Fitting a nanobody to a CinA C-terminal domain

A protein surface that mixes greasy and charged side chains poses an awkward problem: a binder has to cover the hydrocarbon without stripping water from charges it cannot pair. The site here, on a CinA C-terminal domain-containing protein from Marispirochaeta, was such a surface, with leucine and arginine side by side on a helix and an aspartate nearby. The structures and binding effects below came from computation, not measurement, and are best read as plausible guesses.

Target sequence: MNPAGLTVQSALRAGIMLAFAESCTGGLAGSMVTGIAGSSDVFWGSMVTYANDAKERVLGVSSIPDHGAVSEETVGAMAEGAIKLSGADAALAVSGIAGPGGGTPEKPVGTVWFAFRYREKMQTLKCVFSGKRGQVRHKAAAVALAGLANQIDGALLDTEWIADYTCY

Starting nanobody: EVQLVESGGGVVQPGRSLRLSCAASGFTISSYFMSWVRQAPGKGLEWIGDIYKDGSTFYNPSLKSLVTISRDDSTNTLYLQMNSLRAEDTAIYYCAKYETSRGSQTVLWGKGTLVTVSS

This is the structural model for those sequences.
């Protein structure tokens, strides 16, 4: 299974444009998509808003004081901001705690929130991934891409190919 | 005239194989993103798989082991090979050609070919 391929093919079939809002993945989702033939027909770009101030200034996120950078509210705002900035039809947002530090009891290391926006519909997902920083980042990019493909296609996320994670 | 004509449908028994054809005229199939799509009675459209201009194929994960898409540029024909057919594969099968320009998309559909999988 190739999550970036799924995303590009879903967008090609739907005739739509994609934009990404990334944080903990650092541009991995955008990098994976640009490796797929056809991506230039459907991919607007990825905004890597790593610092809180970047999320606020670039994407118009206002949820961080009350909810933190890794939260349902924040990824929802990130996806909304990506749509507003790009004019895309669909967006993913991803924000999480890749480790080794930065976790709390409520948001342990490996916690990653996702938002998937397609036209008027938004869905969110929380995962807690196992593994080291690099593994968490790669797993997060894969889930973000597959989740966006499923949002576009109206399908449930197929997580069997992603080991060692828990999604809510 | 630009058109797509599917053929090869019919009644087949479960467990058998079938190859569908989609003959294109008025354009070169290798220049476009194309799909096979099906619609079972009373159901919505279900994408089977895609072929991109460079020949790369991508399949619906639930069908991946059962179907193969190929293209013959010399005859300007797209194929769908289906194996281990089941009653749930009964559907009208369509090929589709996609043309996307900035802000719009045109989809050309074939007329469809009926496959009935029945004892």
């Amino acid at each position: 299974m190739n999550p970036a391929g799924l995303t590009v093919q879903s967008a090609l079939r739907a005739g739509i444009m994609l934009a990404f809002a990334e944080s903990c993945t650092g541009g991995l989702a955008g990098s994976m998509v640009t490796g797929i033939a056809g991506s230039s027909d459907v991919f607007w770009g990825s905004m890597v808003t790593y610092a809180n101030d970047a999320k606020e200034r670039v994407l118009g996120v206002s949820s961080i004081p009350d909810h933190g950078a890794v939260s349902e509210e924040t990824v929802g705002a990130m996806a909304e901001g990506a749509i507003k900035l790009s004019g895309a039809d669909a967006a993913l947002a991803v924000s999480g705690i890749a480790g080794p530090g930065g976790g709390t009891p409520e948001k342990p290391v490996g916690t990653v929130w996702f938002a998937f926006r397609y036209r008027e519909k938004m869905q969110t997902l929380k995962c807690v991934f196992s593994g080291k920083r690099g593994q968490v980042r790669h797993k997060a990019a894969a889930v973000a891409l597959a989740g966006l493909a499923n949002q576009i296609d109206g399908a449930l996320l197929d997580t069997e190919w992603i080991a060692d994670y828990t999604c809510y | 005239e630009v058109q797509l004509v599917e053929s090869g449908g019919g009644v087949v028994q479960p467990g058998r194989s079938l190859r569908l054809s989609c003959a294109a005229s008025g354009f070169t199939i290798s220049s476009y993103f194309m799909s096979w799509v099906r619609q079972a009675p009373g159901k919505g459209l279900e994408w089977i798989g895609d072929i991109y201009k460079d020949g790369s194929t991508f399949y619906n994960p639930s069908l991946k082991s059962l179907v193969t898409i190929s293209r013959d540029d010399s005859t300007n024909t797209l194929y769908l090979q289906m194996n281990s057919l089941r009653a749930e594969d009964t559907a009208i099968y369509y090929c589709a050609k996609y043309e996307t320009s900035r802000g719009s998309q045109t989809v050309l559909w074939g007329k469809g070919t009926l496959v009935t999988v029945s004892s």

Residues are numbered sequentially along each chain, not by an antibody scheme. In the starting model, the nanobody's three binding loops, CDR1 to CDR3, all reached the target. Its Phe33, Trp47 and Tyr98 gathered around target Arg13, which formed a salt bridge with binder Asp50. Each trial made one mutation in the baseline, meaning the best nanobody so far.

The first trial changed Tyr52 to Met in CDR2. After this mutation, the predicted affinity was much higher. The tyrosine had lain against target Leu12, Ala37 and Gly38 and hydrogen-bonded to Asp41, whereas methionine settled along the helix at Val8, Gln9 and Leu12. A flexible, nonpolar chain may have suited that surface better. Contacts elsewhere could also have mattered: binder Pro61 met target Leu156 and Leu157, and binder Lys64 paired with target Asp158, although binder Phe58 left target Asn2. Met52 was kept.

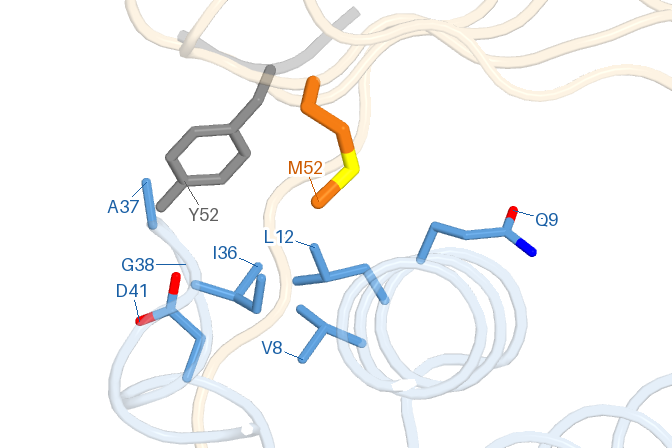
Tyr52 to Met, with the old side chain in gray, the new one in orange, and target residues including Val8, Gln9, Leu12 and Asp41 in blue. Only one of the repeated predictions is pictured each time, with dashes for its possible hydrogen bonds; the description keeps to bonds found in a majority of the models.

Next came Phe33 to Leu in CDR1, and the predicted effect on affinity was beneficial. The ring had touched target Gln9, Leu12 and Arg13, and leucine gave up Gln9 while keeping the others. Its shape perhaps fitted more comfortably against Leu12 and the hydrocarbon stem of Arg13. Leu33 joined Met52 in the baseline.

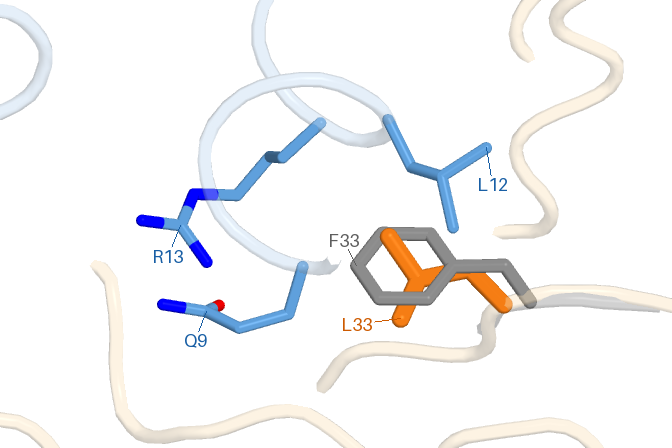
Phe33 to Leu beside target Gln9, Leu12 and Arg13.

For the Leu33 to Glu variant, the computed affinity declined sharply. The nanobody could no longer be placed reliably on the target. Although target Arg13 offered an opposite charge, burying a carboxylate beside Leu12 probably cost more than any pairing could repay. Leucine stayed.

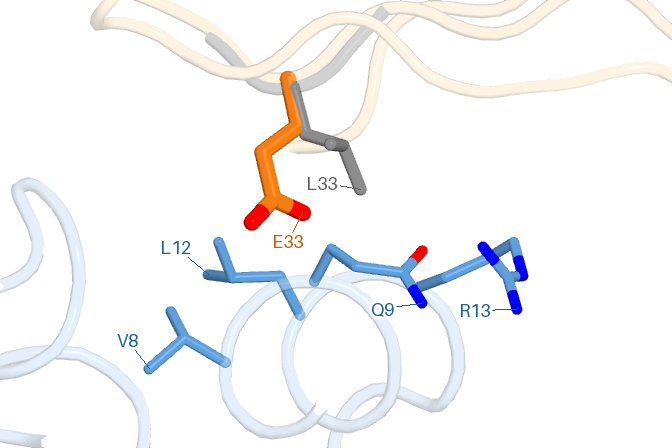
Leu33 to Glu, laid onto the earlier design's pose, with target Val8, Gln9, Leu12 and Arg13.

There was reason to expect that Met52 to Asn made binding much weaker. Asparagine kept the contact with target Gln9 and hydrogen-bonded to the backbone of Ala37, but lost Val8 and Leu12. Binder Leu33 and Asp54 picked up contacts with target Gln9 and Ala37, respectively. These additions apparently could not replace methionine's nonpolar packing, and the baseline stood.

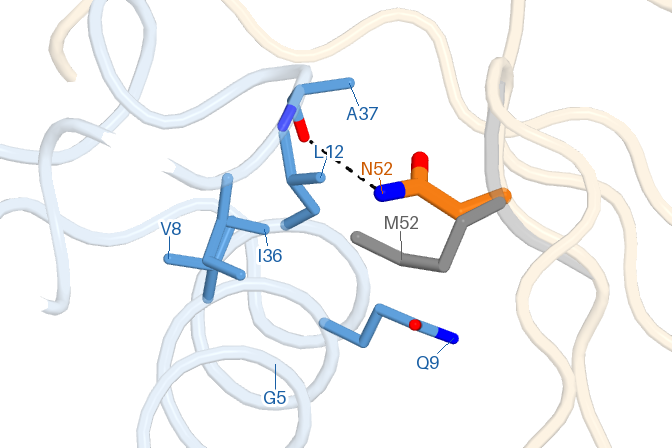
Met52 to Asn near target Val8, Gln9, Leu12 and Ala37.

After Met52 to Phe, the modelled affinity was much lower. No dependable binding arrangement emerged to compare with methionine's contacts along the helix. Given the earlier result with tyrosine, a rigid ring seemed a poor fit here, however hydrophobic it was. Methionine was retained.

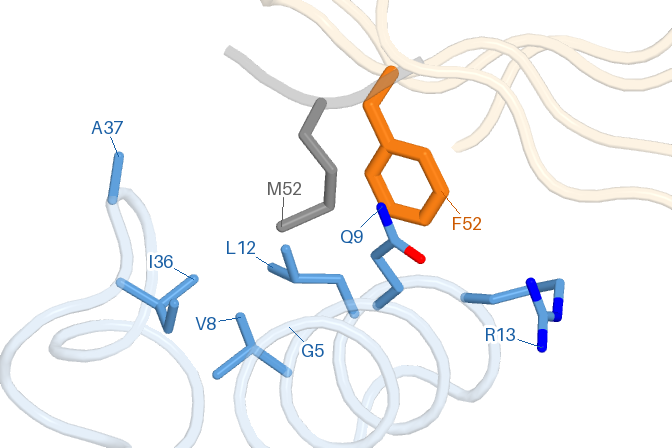
Met52 to Phe among target residues including Val8, Gln9, Leu12 and Ile36.

In CDR3, Ser101 to Tyr had a beneficial effect on predicted affinity. Serine had only grazed target Asp41, while tyrosine rested against it. The larger side chain presumably bridged a gap that serine had left open. The baseline now carried Leu33, Met52 and Tyr101.

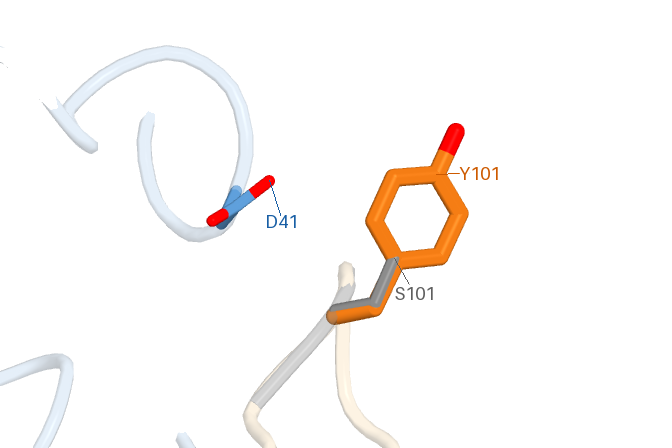
Ser101 to Tyr next to target Asp41.

For Leu33 to Asp, the expected affinity fell steeply, and the mutation was dropped. Leucine's packing against target Leu12 and Arg13 gave way to an uncertain complex. As with glutamate, the likely trouble was a charge in a place that favored hydrocarbon.

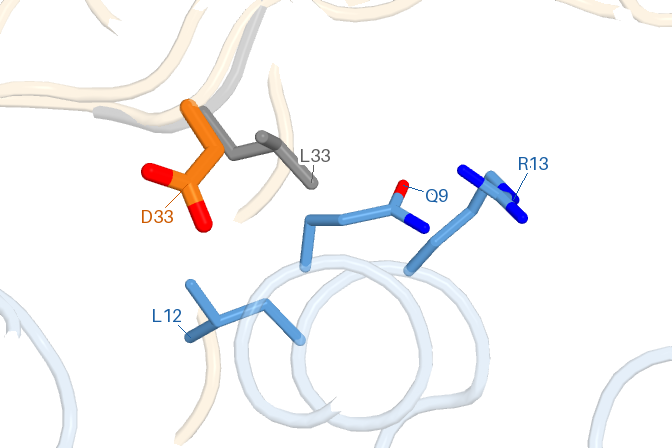
Leu33 to Asp, overlaid on the earlier pose, with target Gln9, Leu12 and Arg13.

Changing Tyr98 to Asp in CDR3 was expected to make binding much weaker. Tyrosine had leaned on target Arg13, and without it the nanobody had no well-defined position. An aromatic ring gives arginine a broad surface to lie against, which a short acid probably could not supply despite its complementary charge. Tyr98 remained.

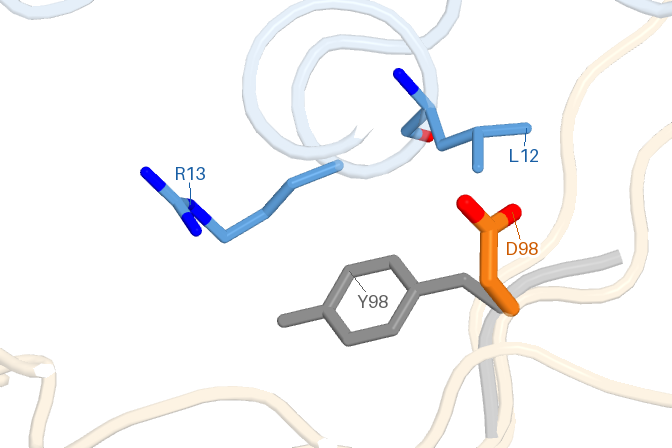
Tyr98 to Asp, placed on the earlier pose, with target Leu12 and Arg13.

After Arg102 to Val, also in CDR3, the predicted affinity was far lower. Arginine had contacted target Met17 and Asp41 and hydrogen-bonded to the backbone of Ser40, while its own backbone bonded to that of Asp41. The variant gave no trustworthy structure and was set aside. Valine lacks arginine's reach and polar tip, and its branching may also have disturbed the backbone pairing.

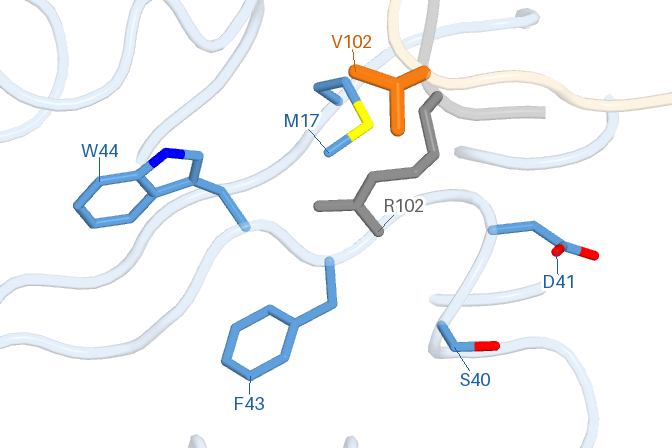
Arg102 to Val, superimposed on the earlier pose, with target Met17, Ser40, Asp41, Phe43 and Trp44.

The computed effect of Tyr98 to Gln was strongly detrimental, so tyrosine stayed. How this variant would sit against target Arg13 was unresolved. Because glutamine is neutral, the result suggested that losing the ring, rather than simply gaining a charge, had also hurt the aspartate variant.

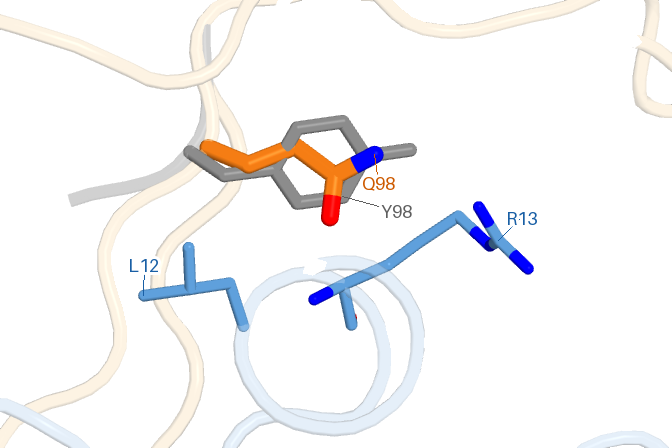
Tyr98 to Gln, laid onto the earlier pose, beside target Leu12 and Arg13.

For the Thr100 to Trp variant in CDR3, the modelled affinity dropped a long way. In the baseline, threonine nestled against target Leu12 and Gly15 and hydrogen-bonded to the Leu12 backbone. Tryptophan yielded no convincing complex, plausibly because it removed the hydroxyl and put a large ring close to the target's main chain. It was not carried forward.

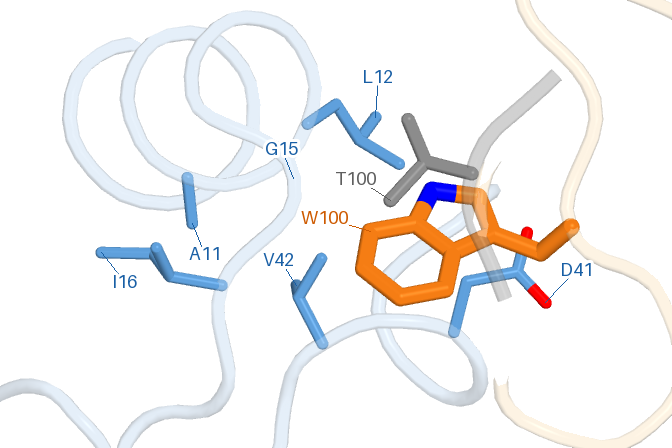
Thr100 to Trp with target residues including Ala11, Leu12, Gly15 and Val42.

There was reason to expect that Gly103 to Asn, further along CDR3, made binding weaker. Glycine had brushed target Gly15 and Met17, and asparagine extended that faint contact to Ile16 and Asp89. Meanwhile, binder Arg102 lost its packing against target Asp41. Adding a side chain may have nudged the loop at its neighbor's expense, and glycine was kept.

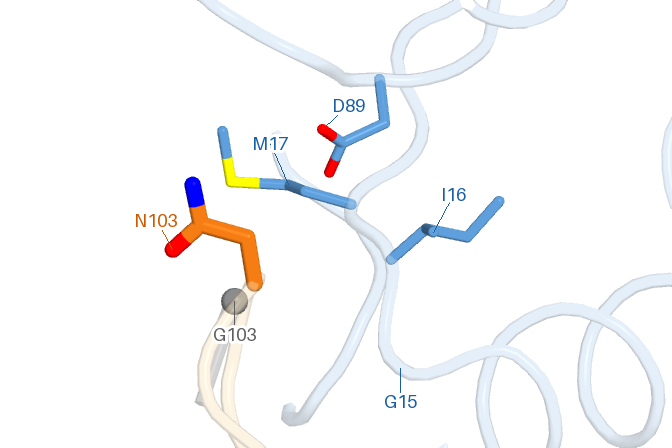
Gly103 to Asn near target Gly15, Ile16, Met17 and Asp89.

After Leu33 to Ile, the computed affinity was much lower, and the binding geometry was uncertain. Isoleucine matches leucine in size and greasiness but branches one carbon nearer the backbone. The fit against target Leu12 and Arg13 therefore seemed to depend on shape as well as hydrophobicity. The baseline did not change.

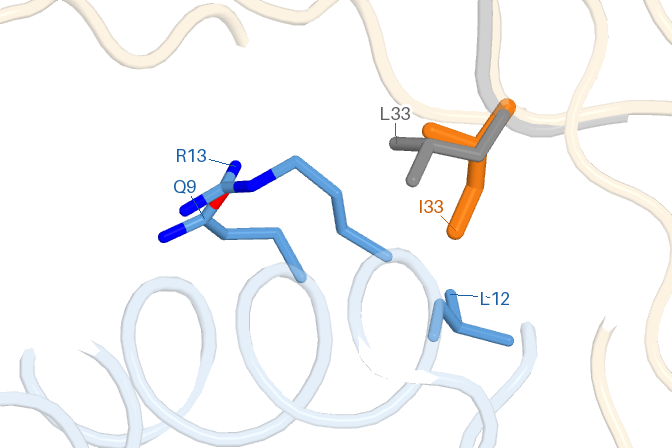
Leu33 to Ile, overlaid on the earlier pose, with target Gln9, Leu12 and Arg13.

Tyr101 to Met was predicted to be highly detrimental to affinity. Where tyrosine had pressed against target Asp41, methionine only skimmed it, much as serine had. Length alone was apparently no substitute for the broad ring or its hydroxyl, and Tyr101 held its place.

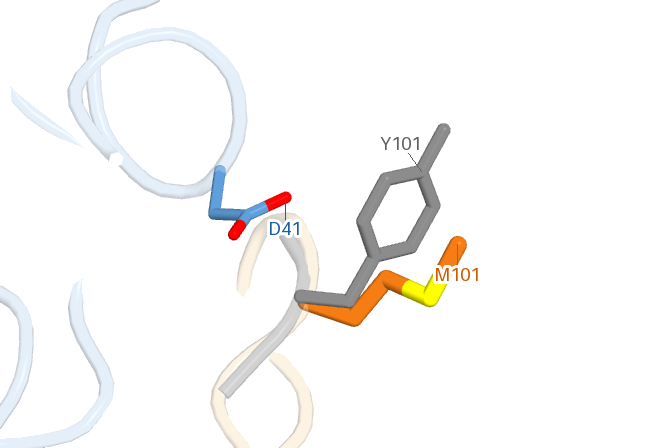
Tyr101 to Met beside target Asp41.

For Asp54 to Ser in CDR2, the expected affinity declined greatly. Aspartate had made only glancing contact with target Ala37, yet the variant could not be positioned with any certainty. The contacts did not explain this result. Asp54 was retained.

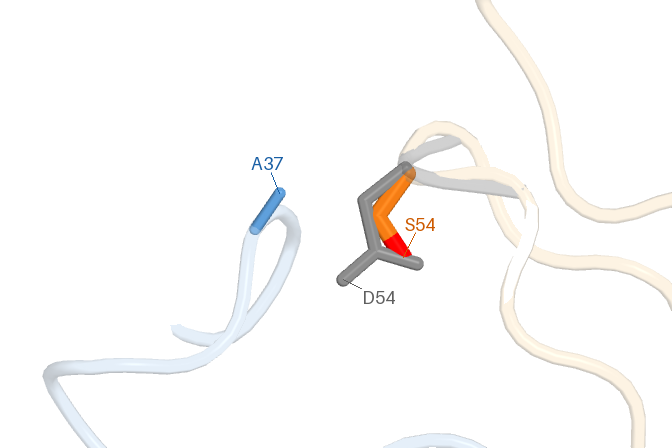
Asp54 to Ser, placed on the earlier pose, with target Ala37.

Leu33 to Val was expected to weaken binding severely, and it left no reliable picture of the interface. Valine branches early like isoleucine and is shorter, so it probably could not reproduce leucine's fit against target Leu12 and Arg13. Leucine again stayed.

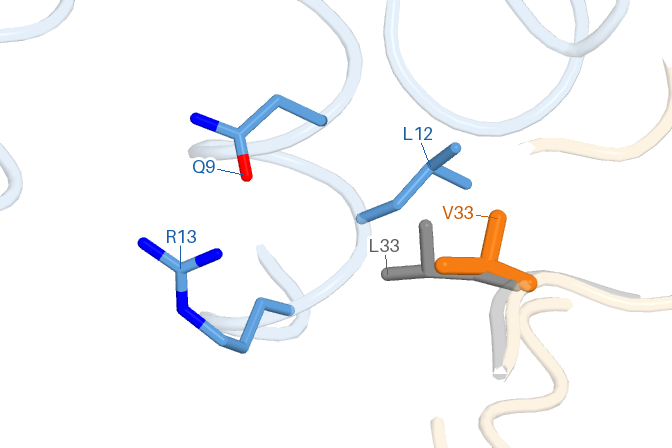
Leu33 to Val, superimposed on the earlier pose, with target Gln9, Leu12 and Arg13.

After Thr100 to Phe, the predicted affinity was far lower, and threonine was kept. No clear bound arrangement was found. As with tryptophan, crowding near target Gly15 and loss of the hydrogen bond to the Leu12 backbone were both plausible causes, and these variants could not separate them.

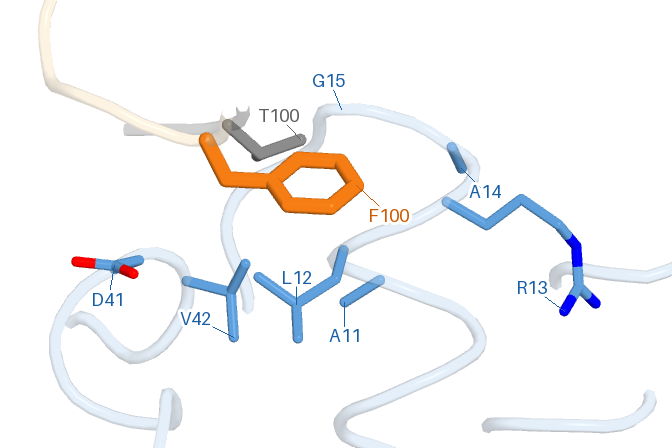
Thr100 to Phe with target residues including Leu12, Arg13, Gly15 and Asp41.

The best design overall combined Phe33 to Leu, Tyr52 to Met and Ser101 to Tyr, and was predicted to bind far better than the starting nanobody, with a confidently modelled interface.

Final nanobody: EVQLVESGGGVVQPGRSLRLSCAASGFTISSYLMSWVRQAPGKGLEWIGDIMKDGSTFYNPSLKSLVTISRDDSTNTLYLQMNSLRAEDTAIYYCAKYETYRGSQTVLWGKGTLVTVSS

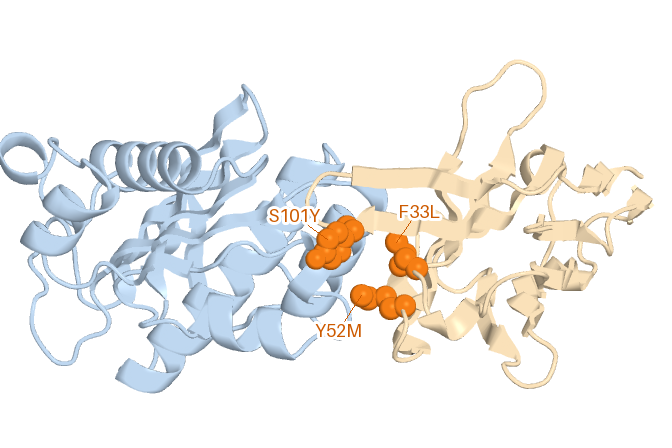
The whole final complex, with the target in pale blue, the binder in pale orange and the side chains that differ from the start as orange spheres.

Taken together, the predictions favored a binder that covered the target helix with closely fitting side chains. Target Arg13 was enclosed by binder Leu33, Trp47 and the ring of Tyr98, with binder Asp50 supplying the opposite charge. The binder's flexible Met52 lay on target Val8 and Gln9, and its Phe58 covered target Asn2, Gly5, Leu6 and Gln9. At the end of the helix, the binder's small, polar Thr100 and its Gln105 hydrogen-bonded to the target backbone. Target Asp41 was met by the binder's aromatic Tyr101, its long Arg102 and a salt bridge from its Lys53. The roles of binder Trp47, Asp50, Lys53, Phe58 and Gln105 rested on modelled contacts alone, since none was mutated.

On the binder, the predictions argued against acids or early branching at position 33, rings or a short amide at 52, and bulky aromatics at 100. They also favored keeping the tyrosines at 98 and 101, along with Asp54, Arg102 and Gly103. Neither a nearby opposite charge nor hydrophobicity alone was a good guide at this site, where the preferred side chains appeared to match the surface in both shape and chemistry.